Student: The target is the bacterial phosphocarrier protein HPr: MRQVRLTLTNAVGLHARPAAVFVQTAARFRSNITVRNLTRGTPPVNAKAILAVLTLGAEHGHEIEIVAEGPDEEEAIATLQALVESRFGEDGG

The starting nanobody, numbered sequentially along its chain, is: QLQLVESGGGLVQAGGSMRLSCAASRNEILRWMGWHRQAPGKQRELVAKIEGDEISYADSVKGRFTISRDNTKNTVYLQMNSLKVEDTAVYYCAALSEEDLLVYWGQGTQVTVSS

The predicted pose of the binder on its target:
Amino acid sequence: MRQVRLTLTNAVGLHARPAAVFVQTAARFRSNITVRNLTRGTPPVNAKAILAVLTLGAEHGHEIEIVAEGPDEEEAIATLQALVESRFGEDGG
Amino acid sequence: QLQLVESGGGLVQAGGSMRLSCAASRNEILRWMGWHRQAPGKQRELVAKIEGDEISYADSVKGRFTISRDNTKNTVYLQMNSLKVEDTAVYYCAALSEEDLLVYWGQGTQVTVSS
């Protein structure tokens, strides 16, 4: 099992295209992947299910926790962390 | 499919220097390129990243490592000076593709720093 806690710094948080890219990325891995909104205190949801991820209400400035468990858990966490830290490919301005 | 091809790496004595290179297999627009590393039993961590004019370094390598990028060749370099035993890790090239907004990884290259 691998996990990471990250703060969302992109303008819309985990909604719209960022949410779609997050879910698309997570779906590439064989591991079970969950995500939760630590700021709102949500239970973990399936990171591979777009409707579940959207229920997190994860906004700019919120902290999320991603957990991966499976044969590719290390690459999954590293990839999702890199995606979040790059603000889902969005420009800063 | 985009592939990142790393070169460099190997064995070096503490205090020594090493330069890593990474080239993208296709002429594709990359939002950022960078280097991550993974020591045995540890999670993969960011070492250095270039996104446009913005350069980021992990605190543990600031002042010792220098990242640079040749956008005409889609190539990123990591100059590692004053190497320490704790720098021993597999170093991975990484990039975010503008075409699909996915993160791609190289195969990794071993850097071993002996005391």

Tutor: Every structure and effect we discuss comes from a computational prediction, and none is measured.

Student: Would Lys49Glu/Leu101Asp/Val103Trp in the nanobody disrupt binding to the target?

Tutor: Yes, predicted binding is severely disrupted. In the starting binder, Val103 in CDR3 rests against HPr's Ala82, Leu101 skims a largely nonpolar patch including HPr's Val21, Leu83 and Phe88, and Lys49 in CDR2 grazes HPr's Glu85 and Ser86. The mutant has no reliable pose. An acid beside Glu85, a charge by that patch or tryptophan's bulk could each be responsible. The starting design remains our reference, the best so far.

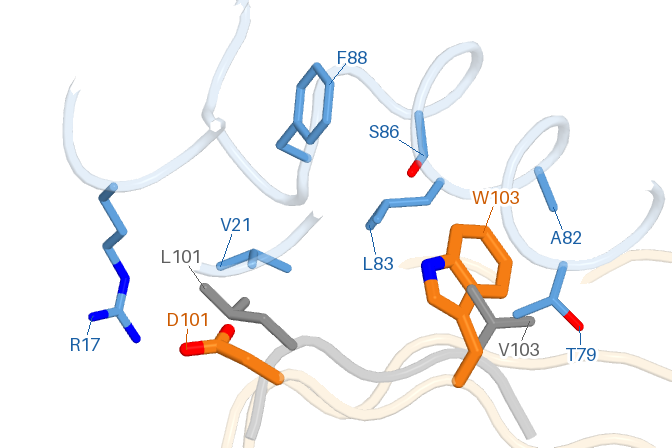
Val103Trp and Leu101Asp are laid onto the earlier pose near HPr's Val21, Ala82 and Leu83, with old side chains gray, new ones orange and target residues blue. The close-ups each come from a single predicted structure, whose polar contacts are dashed; the description keeps to bonds found in a majority of the models.

Student: Is Arg31Ser an upgrade?

Tutor: No, more of a predicted sidegrade. The binder's Arg31, in CDR1, lies against HPr's Gly89, hydrogen-bonds to its backbone and forms a salt bridge with HPr's Asp91. Serine only brushes the target's Gly89 and Gly93, so those arginine contacts seem to add little in this design. The reference keeps arginine.

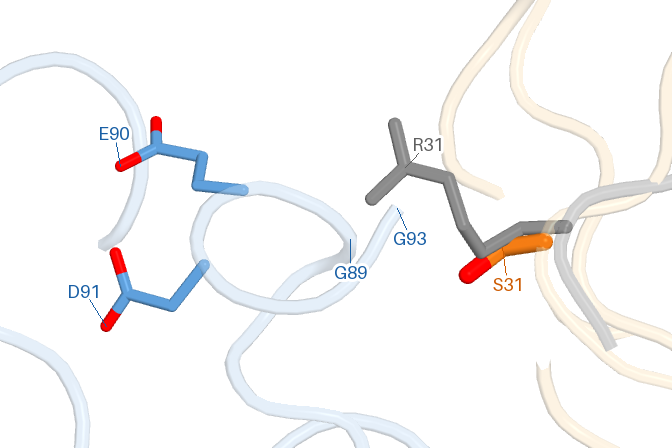
Arg31Ser is shown with HPr's Gly89, Glu90, Asp91 and Gly93.

Student: Leu101Met/Leu102Lys/Val103Ile: keep or toss, binding-wise?

Tutor: Keep; predicted binding improves, and this becomes the reference. With one more carbon than valine, the binder's Ile103 reaches Thr79 and Leu83 as well as Ala82 on an HPr helix. Its Met101 settles against HPr's Gly89, which leucine only grazed. Its Lys102 still leans on HPr's Arg28, but brings two positive charges together. Better packing may outweigh that repulsion, though no single mutation can take the credit.

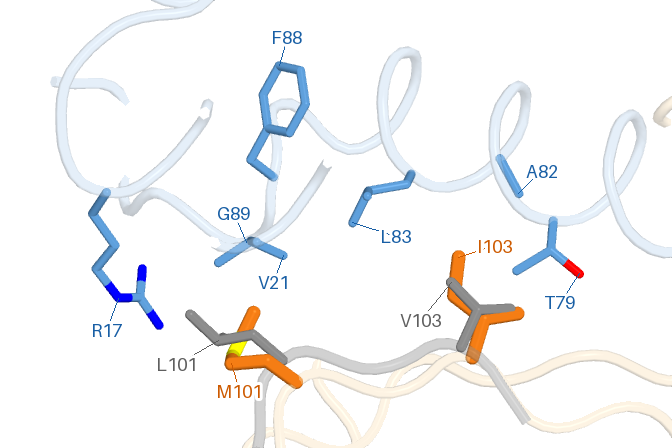
Val103Ile and Leu101Met are shown with HPr's Thr79, Ala82, Leu83 and Gly89.

Student: Any binding benefit from Trp32Phe/Met101Tyr/Ile103Phe?

Tutor: None. It's a predicted liability. In the reference, Trp32 of CDR1 covers HPr's Ala82 and Ser86, while the two CDR3 residues make the contacts just described. The mutant cannot be placed with confidence, so its contacts are unknown. The smaller ring at 32 might cover less of the helix, or the new CDR3 rings might crowd it.

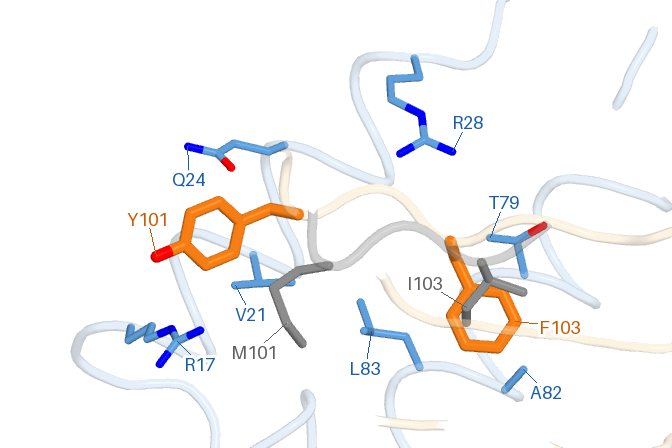
Ile103Phe and Met101Tyr appear with HPr's Arg17, Val21, Thr79, Ala82 and Leu83.

Student: Would Glu51Gln disrupt binding?

Tutor: No, it greatly enhances predicted binding and joins the reference. The binder's Glu51, in CDR2, has no stable contact. Glutamine hydrogen-bonds to the backbones of HPr's Ser86 and Glu90, rests on that serine and also bonds to HPr's Arg87. Its amide can donate hydrogen bonds, which a carboxylate cannot, and shedding a negative charge probably helps near this acidic stretch. Elsewhere, the binder's Leu46 and Lys49 engage HPr's Glu85, although Lys49 nears the like-charged target Arg87 and packing on HPr's Gly89 is lost.

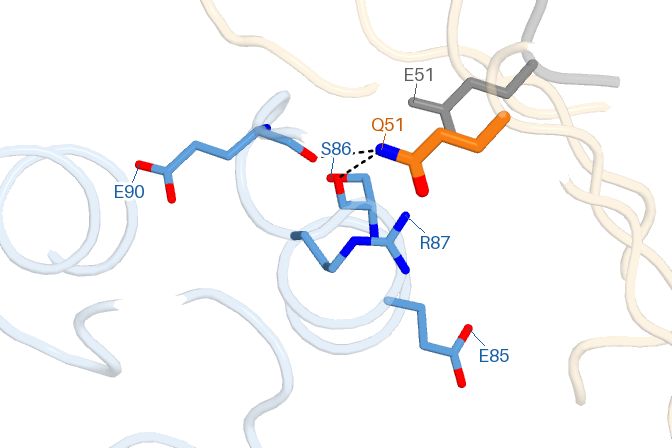
Glu51Gln is shown with HPr's Glu85, Ser86, Arg87 and Glu90.

Student: Is Glu54Gln an upgrade?

Tutor: No, it is modelled as a sidegrade. The binder's Glu54, also in CDR2, forms a salt bridge with HPr's Arg87, whereas neutral glutamine hardly meets that residue. The bridge appears dispensable, as ion pairs exposed to water often are. Glutamate stays in the reference.

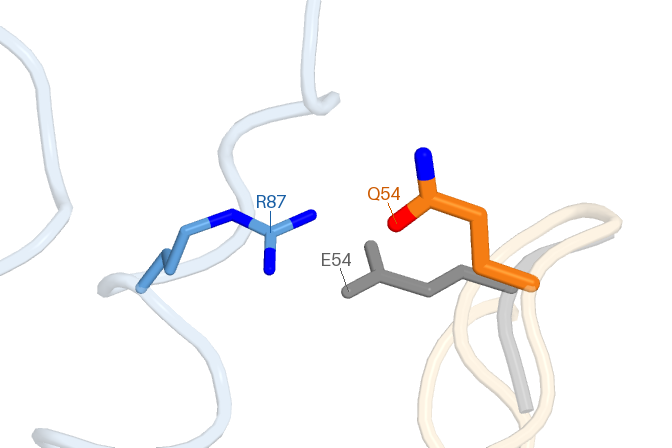
Glu54Gln is shown beside HPr's Arg87.

Student: Glu98Gln: keep or toss?

Tutor: Either. Predicted binding is essentially unaffected. The binder's Glu98, in CDR3, only skims HPr's Gly89, and glutamine adds a hydrogen bond to that residue's backbone. The new bond may merely replace one with water. The reference retains Glu98.

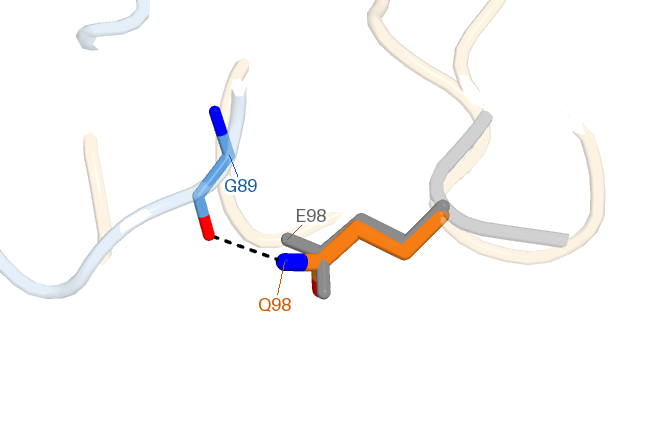
Glu98Gln is shown beside HPr's Gly89.

Student: Any binding benefit from Lys102Ile?

Tutor: Yes, a predicted benefit, and this is the new reference. Isoleucine preserves the packing against HPr's Arg28 without lysine's positive charge, which plausibly relieves repulsion. Other contacts shift too. The binder's Trp32 gains a hydrogen bond to HPr's Ser86, and its Lys49 settles on the same serine. Its Arg31 lies against HPr's Gly89 again but gives up the salt bridge to Asp91.

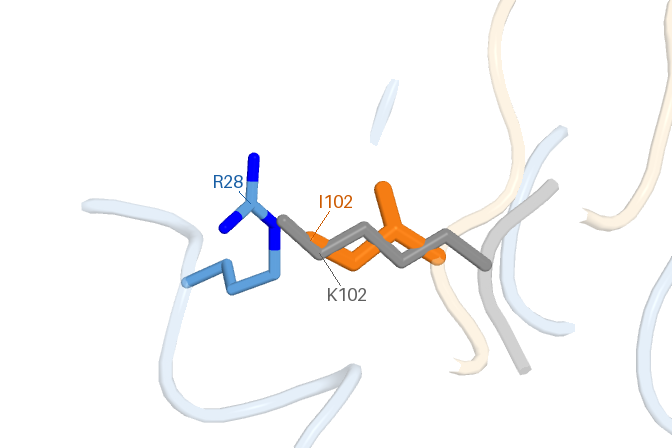
Lys102Ile is shown beside HPr's Arg28.

Student: Would Arg31Ser disrupt binding in this reference?

Tutor: Yes, predicted binding weakens, so arginine stays. Short serine loses both the packing and the backbone hydrogen bond at HPr's Gly89, and the binder's Lys49 comes off HPr's Ser86. The same mutation is neutral in the starting design. Perhaps the intervening mutations seat the binder so that arginine's reach matters more.

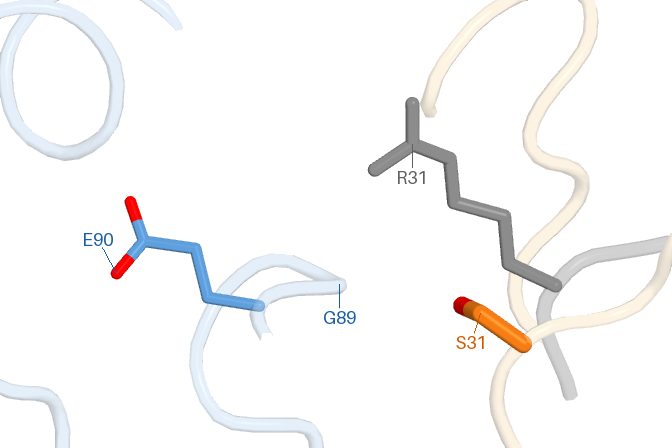
Arg31Ser is shown with HPr's Gly89 and Glu90.

Student: Is Ile103Val an upgrade?

Tutor: No, a sidegrade by prediction, and the reference keeps isoleucine. Isoleucine spans HPr's Thr79, Ala82 and Leu83, while valine holds only Thr79. Either compact, beta-branched side chain seems to serve, which cautions against crediting the earlier triple mutant's gain to isoleucine alone.

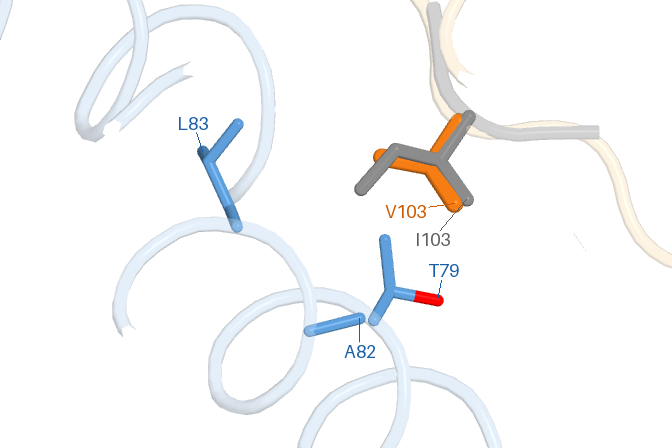
Ile103Val is shown with HPr's Thr79, Ala82 and Leu83.

Student: Gln51Asn: keep or toss, binding-wise?

Tutor: Toss; predicted binding worsens sharply. Asparagine offers the same amide on a side chain one carbon shorter. It loses the backbone hydrogen bonds to HPr's Ser86 and Glu90, and instead touches and bonds to HPr's Asp91. Since glutamate also fares much worse here, the position seems to need both the amide and glutamine's length.

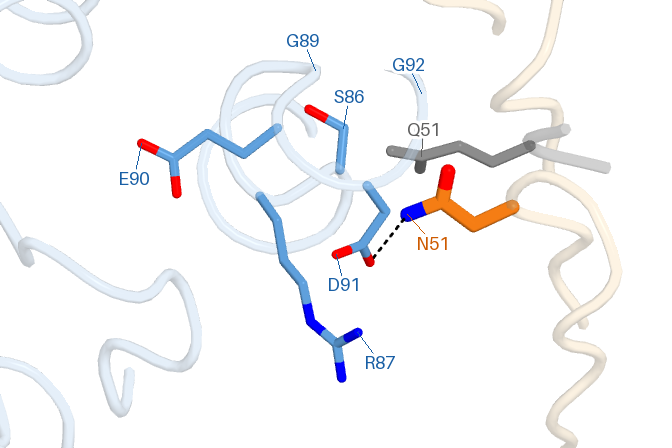
Gln51Asn appears with HPr's Ser86, Arg87, Glu90 and Asp91.

Student: Any binding benefit from Arg31Asn/Ile102Pro/Ile103Leu?

Tutor: None. It's expected to be a major liability. The binder's Asn31 preserves the contacts with HPr's Gly89, and its Pro102 still meets HPr's Arg28. Its Leu103, however, holds only Ala82 on the target helix, and its Trp32 loses both the packing there and the hydrogen bond to HPr's Ser86. Proline may distort CDR3, or leucine may fit poorly, but their effects cannot be separated.

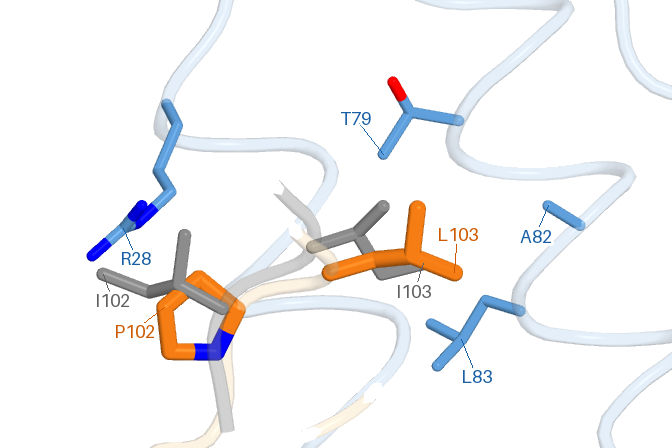
Ile103Leu and Ile102Pro are shown with HPr's Arg28, Thr79, Ala82 and Leu83.

Student: Would Arg31His/Ile102Val/Ile103Arg disrupt binding?

Tutor: Yes, modelled binding is badly disrupted. No dependable pose emerges to show what becomes of the contacts with HPr's Gly89, Arg28 and the helix around Ala82. A long, charged arginine at binder position 103 is a reasonable suspect, given the mostly nonpolar surface there, but the other two mutations may contribute.

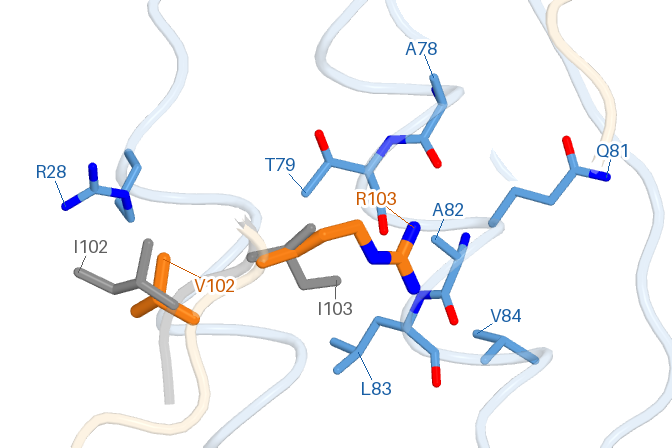
Ile103Arg and Ile102Val are laid onto the earlier pose near HPr's Arg28, Thr79, Ala82 and Leu83.

Student: Is Ile103Pro an upgrade?

Tutor: No, a steep predicted downgrade. Proline still touches HPr's Thr79 and Leu83 but loses Ala82, and the binder's Arg31 stops packing against HPr's Gly89. Valine loses the Ala82 contact without penalty, so the likelier cause is proline's ring, which restricts the backbone and removes its amide hydrogen.

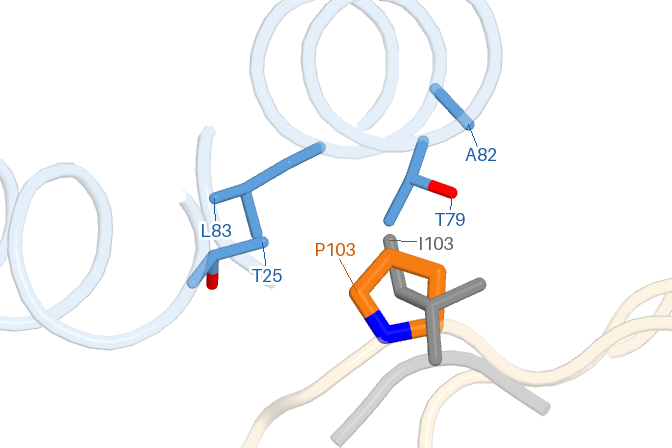
Ile103Pro is shown with HPr's Thr25, Thr79, Ala82 and Leu83.

Student: Ile103Phe: keep or toss?

Tutor: Toss; computed binding is much worse. Phenylalanine contacts HPr's Ala82 and Leu83 but no longer Thr79. The binder's Trp32 also comes off that alanine, and its Arg31 trades both contacts with HPr's Gly89 for a salt bridge to Asp91. The ring seems too bulky to fit without unsettling the rest of the interface.

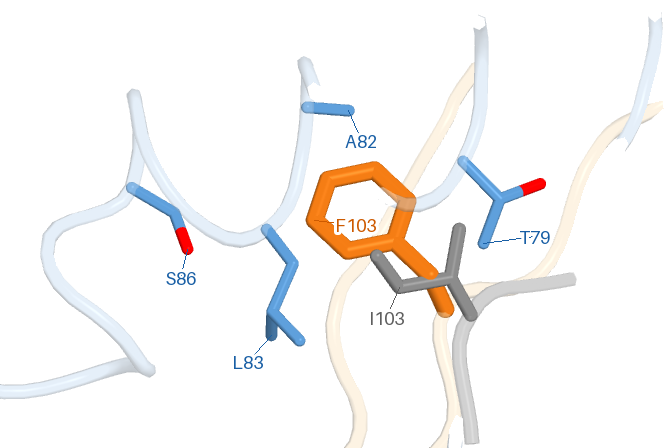
Ile103Phe appears with HPr's Thr79, Ala82, Leu83 and Ser86.

Student: Any binding benefit from Ile102Thr?

Tutor: None. It's a liability in the prediction. Threonine stays against HPr's Arg28 and even adds a hydrogen bond to it. But the binder's Trp32 loses its hydrogen bond to HPr's Ser86, and its Lys49 and Arg31 lose packing, much as when lysine occupies 102. A nonpolar side chain here may seat the whole binder better than a polar one.

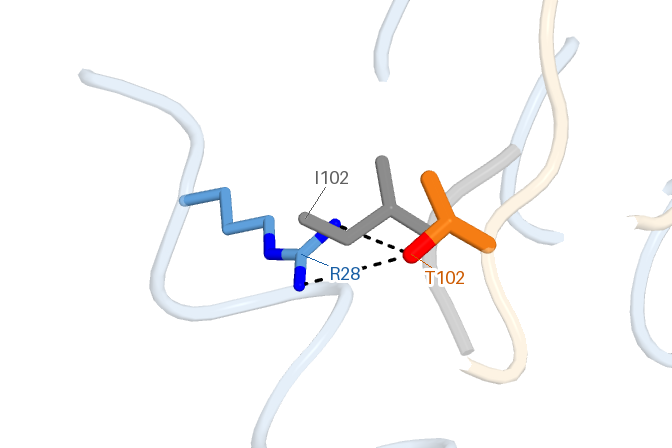
Ile102Thr is shown beside HPr's Arg28.

Student: Would Met33Thr disrupt binding?

Tutor: Yes, predicted binding suffers. Neither residue at this CDR1 position has a lasting contact with HPr, so direct contacts don't explain it. The neighbouring Trp32 loses its hydrogen bond to HPr's Ser86 and picks up HPr's Glu85, suggesting that methionine may help position the loop from within the nanobody.

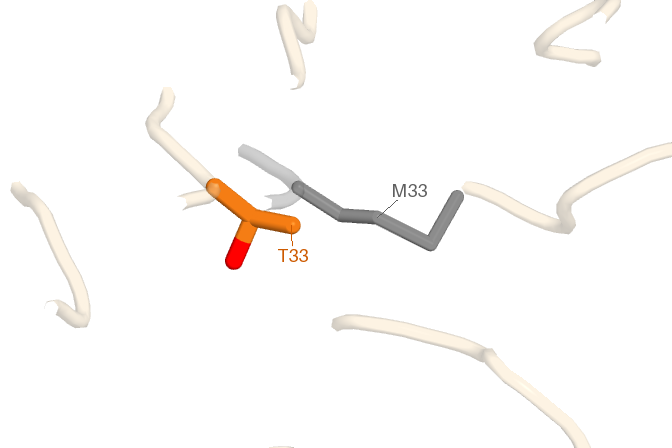
Met33Thr is shown with no target residue close enough to be drawn.

Student: Is Glu54Tyr an upgrade?

Tutor: No, a large predicted downgrade. Tyrosine gives up the salt bridge with HPr's Arg87 and lies against HPr's Gly92. Losing the bridge is unlikely to be the whole story, because glutamine loses it harmlessly in an earlier reference. The large aromatic ring may be a poor match for this polar target loop.

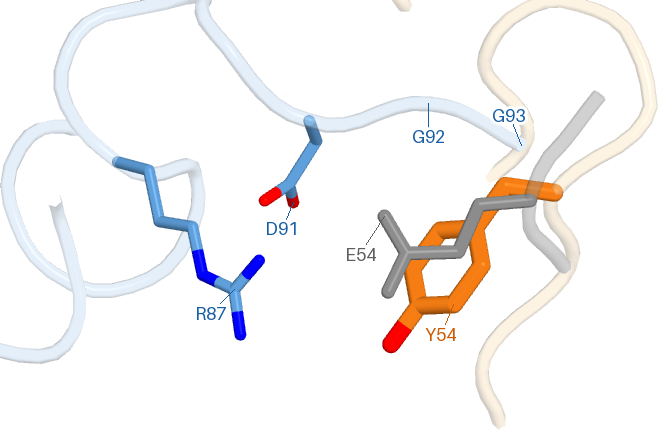
Glu54Tyr is shown with HPr's Arg87, Asp91, Gly92 and Gly93.

Student: Arg31Ser/Met101Gly/Ile103Val: keep or toss, binding-wise?

Tutor: Toss; predicted binding falls steeply. The binder's Ser31 bonds to the backbone of HPr's Gly89 without packing there, and its Val103 holds HPr's Thr79 and Leu83 but not Ala82. In the reference, Met101 rests on HPr's Val21, which glycine scarcely reaches. Alone, Arg31Ser hurts less and Ile103Val is neutral, so glycine's missing side chain and extra flexibility may add to the damage, though the combination itself could be responsible.

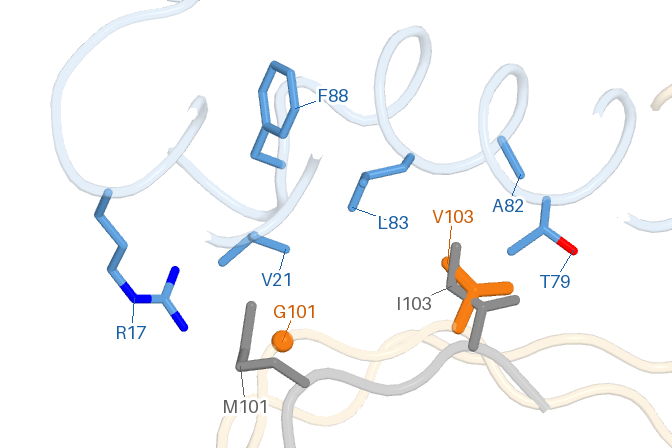
Ile103Val and Met101Gly appear with HPr's Arg17, Val21, Thr79, Ala82 and Leu83.

Student: Which design comes out best overall?

Tutor: The one carrying Glu51Gln/Leu101Met/Leu102Ile/Val103Ile relative to the start. Its predicted binding is far better than the starting nanobody's, and its interface is modelled with confidence.

Its sequence is: QLQLVESGGGLVQAGGSMRLSCAASRNEILRWMGWHRQAPGKQRELVAKIQGDEISYADSVKGRFTISRDNTKNTVYLQMNSLKVEDTAVYYCAALSEEDMIIYWGQGTQVTVSS

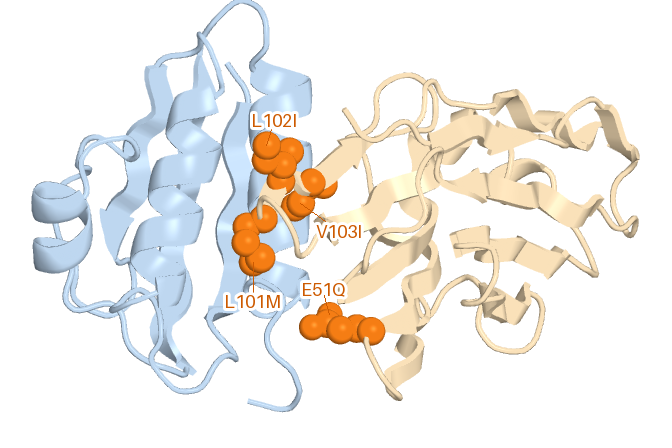
The whole final complex shows HPr in pale blue and the binder in pale orange, with side chains that differ from the start as orange spheres.

Student: So what does this target want from a binder?

Tutor: The predictions favor compact nonpolar packing on HPr's helices, paired with hydrogen bonds to the backbone from its Ser86 into the following loop. The clearest preference is glutamine at binder position 51, whose amide reaches HPr's Ser86 and Glu90. In CDR3, they favor isoleucine or valine at 103 against the helix bearing HPr's Thr79, and isoleucine at 102 against HPr's Arg28.

They also favor keeping the binder's Arg31 against HPr's Gly89, its Met33 despite the lack of direct contact, and glutamate or glutamine at 54. The binder's Trp32 and framework Trp105 cover the helix around HPr's Ala82, and its Met101 meets HPr's Val21, though none of these three is mutated alone.

The predictions argue against an acid or a shorter amide at binder position 51, proline or a bulky ring at 103, lysine or threonine at 102, and tyrosine at 54. An added hydrogen bond is no guarantee of better predicted binding, so judge each side chain by how the rest of the interface sits around it.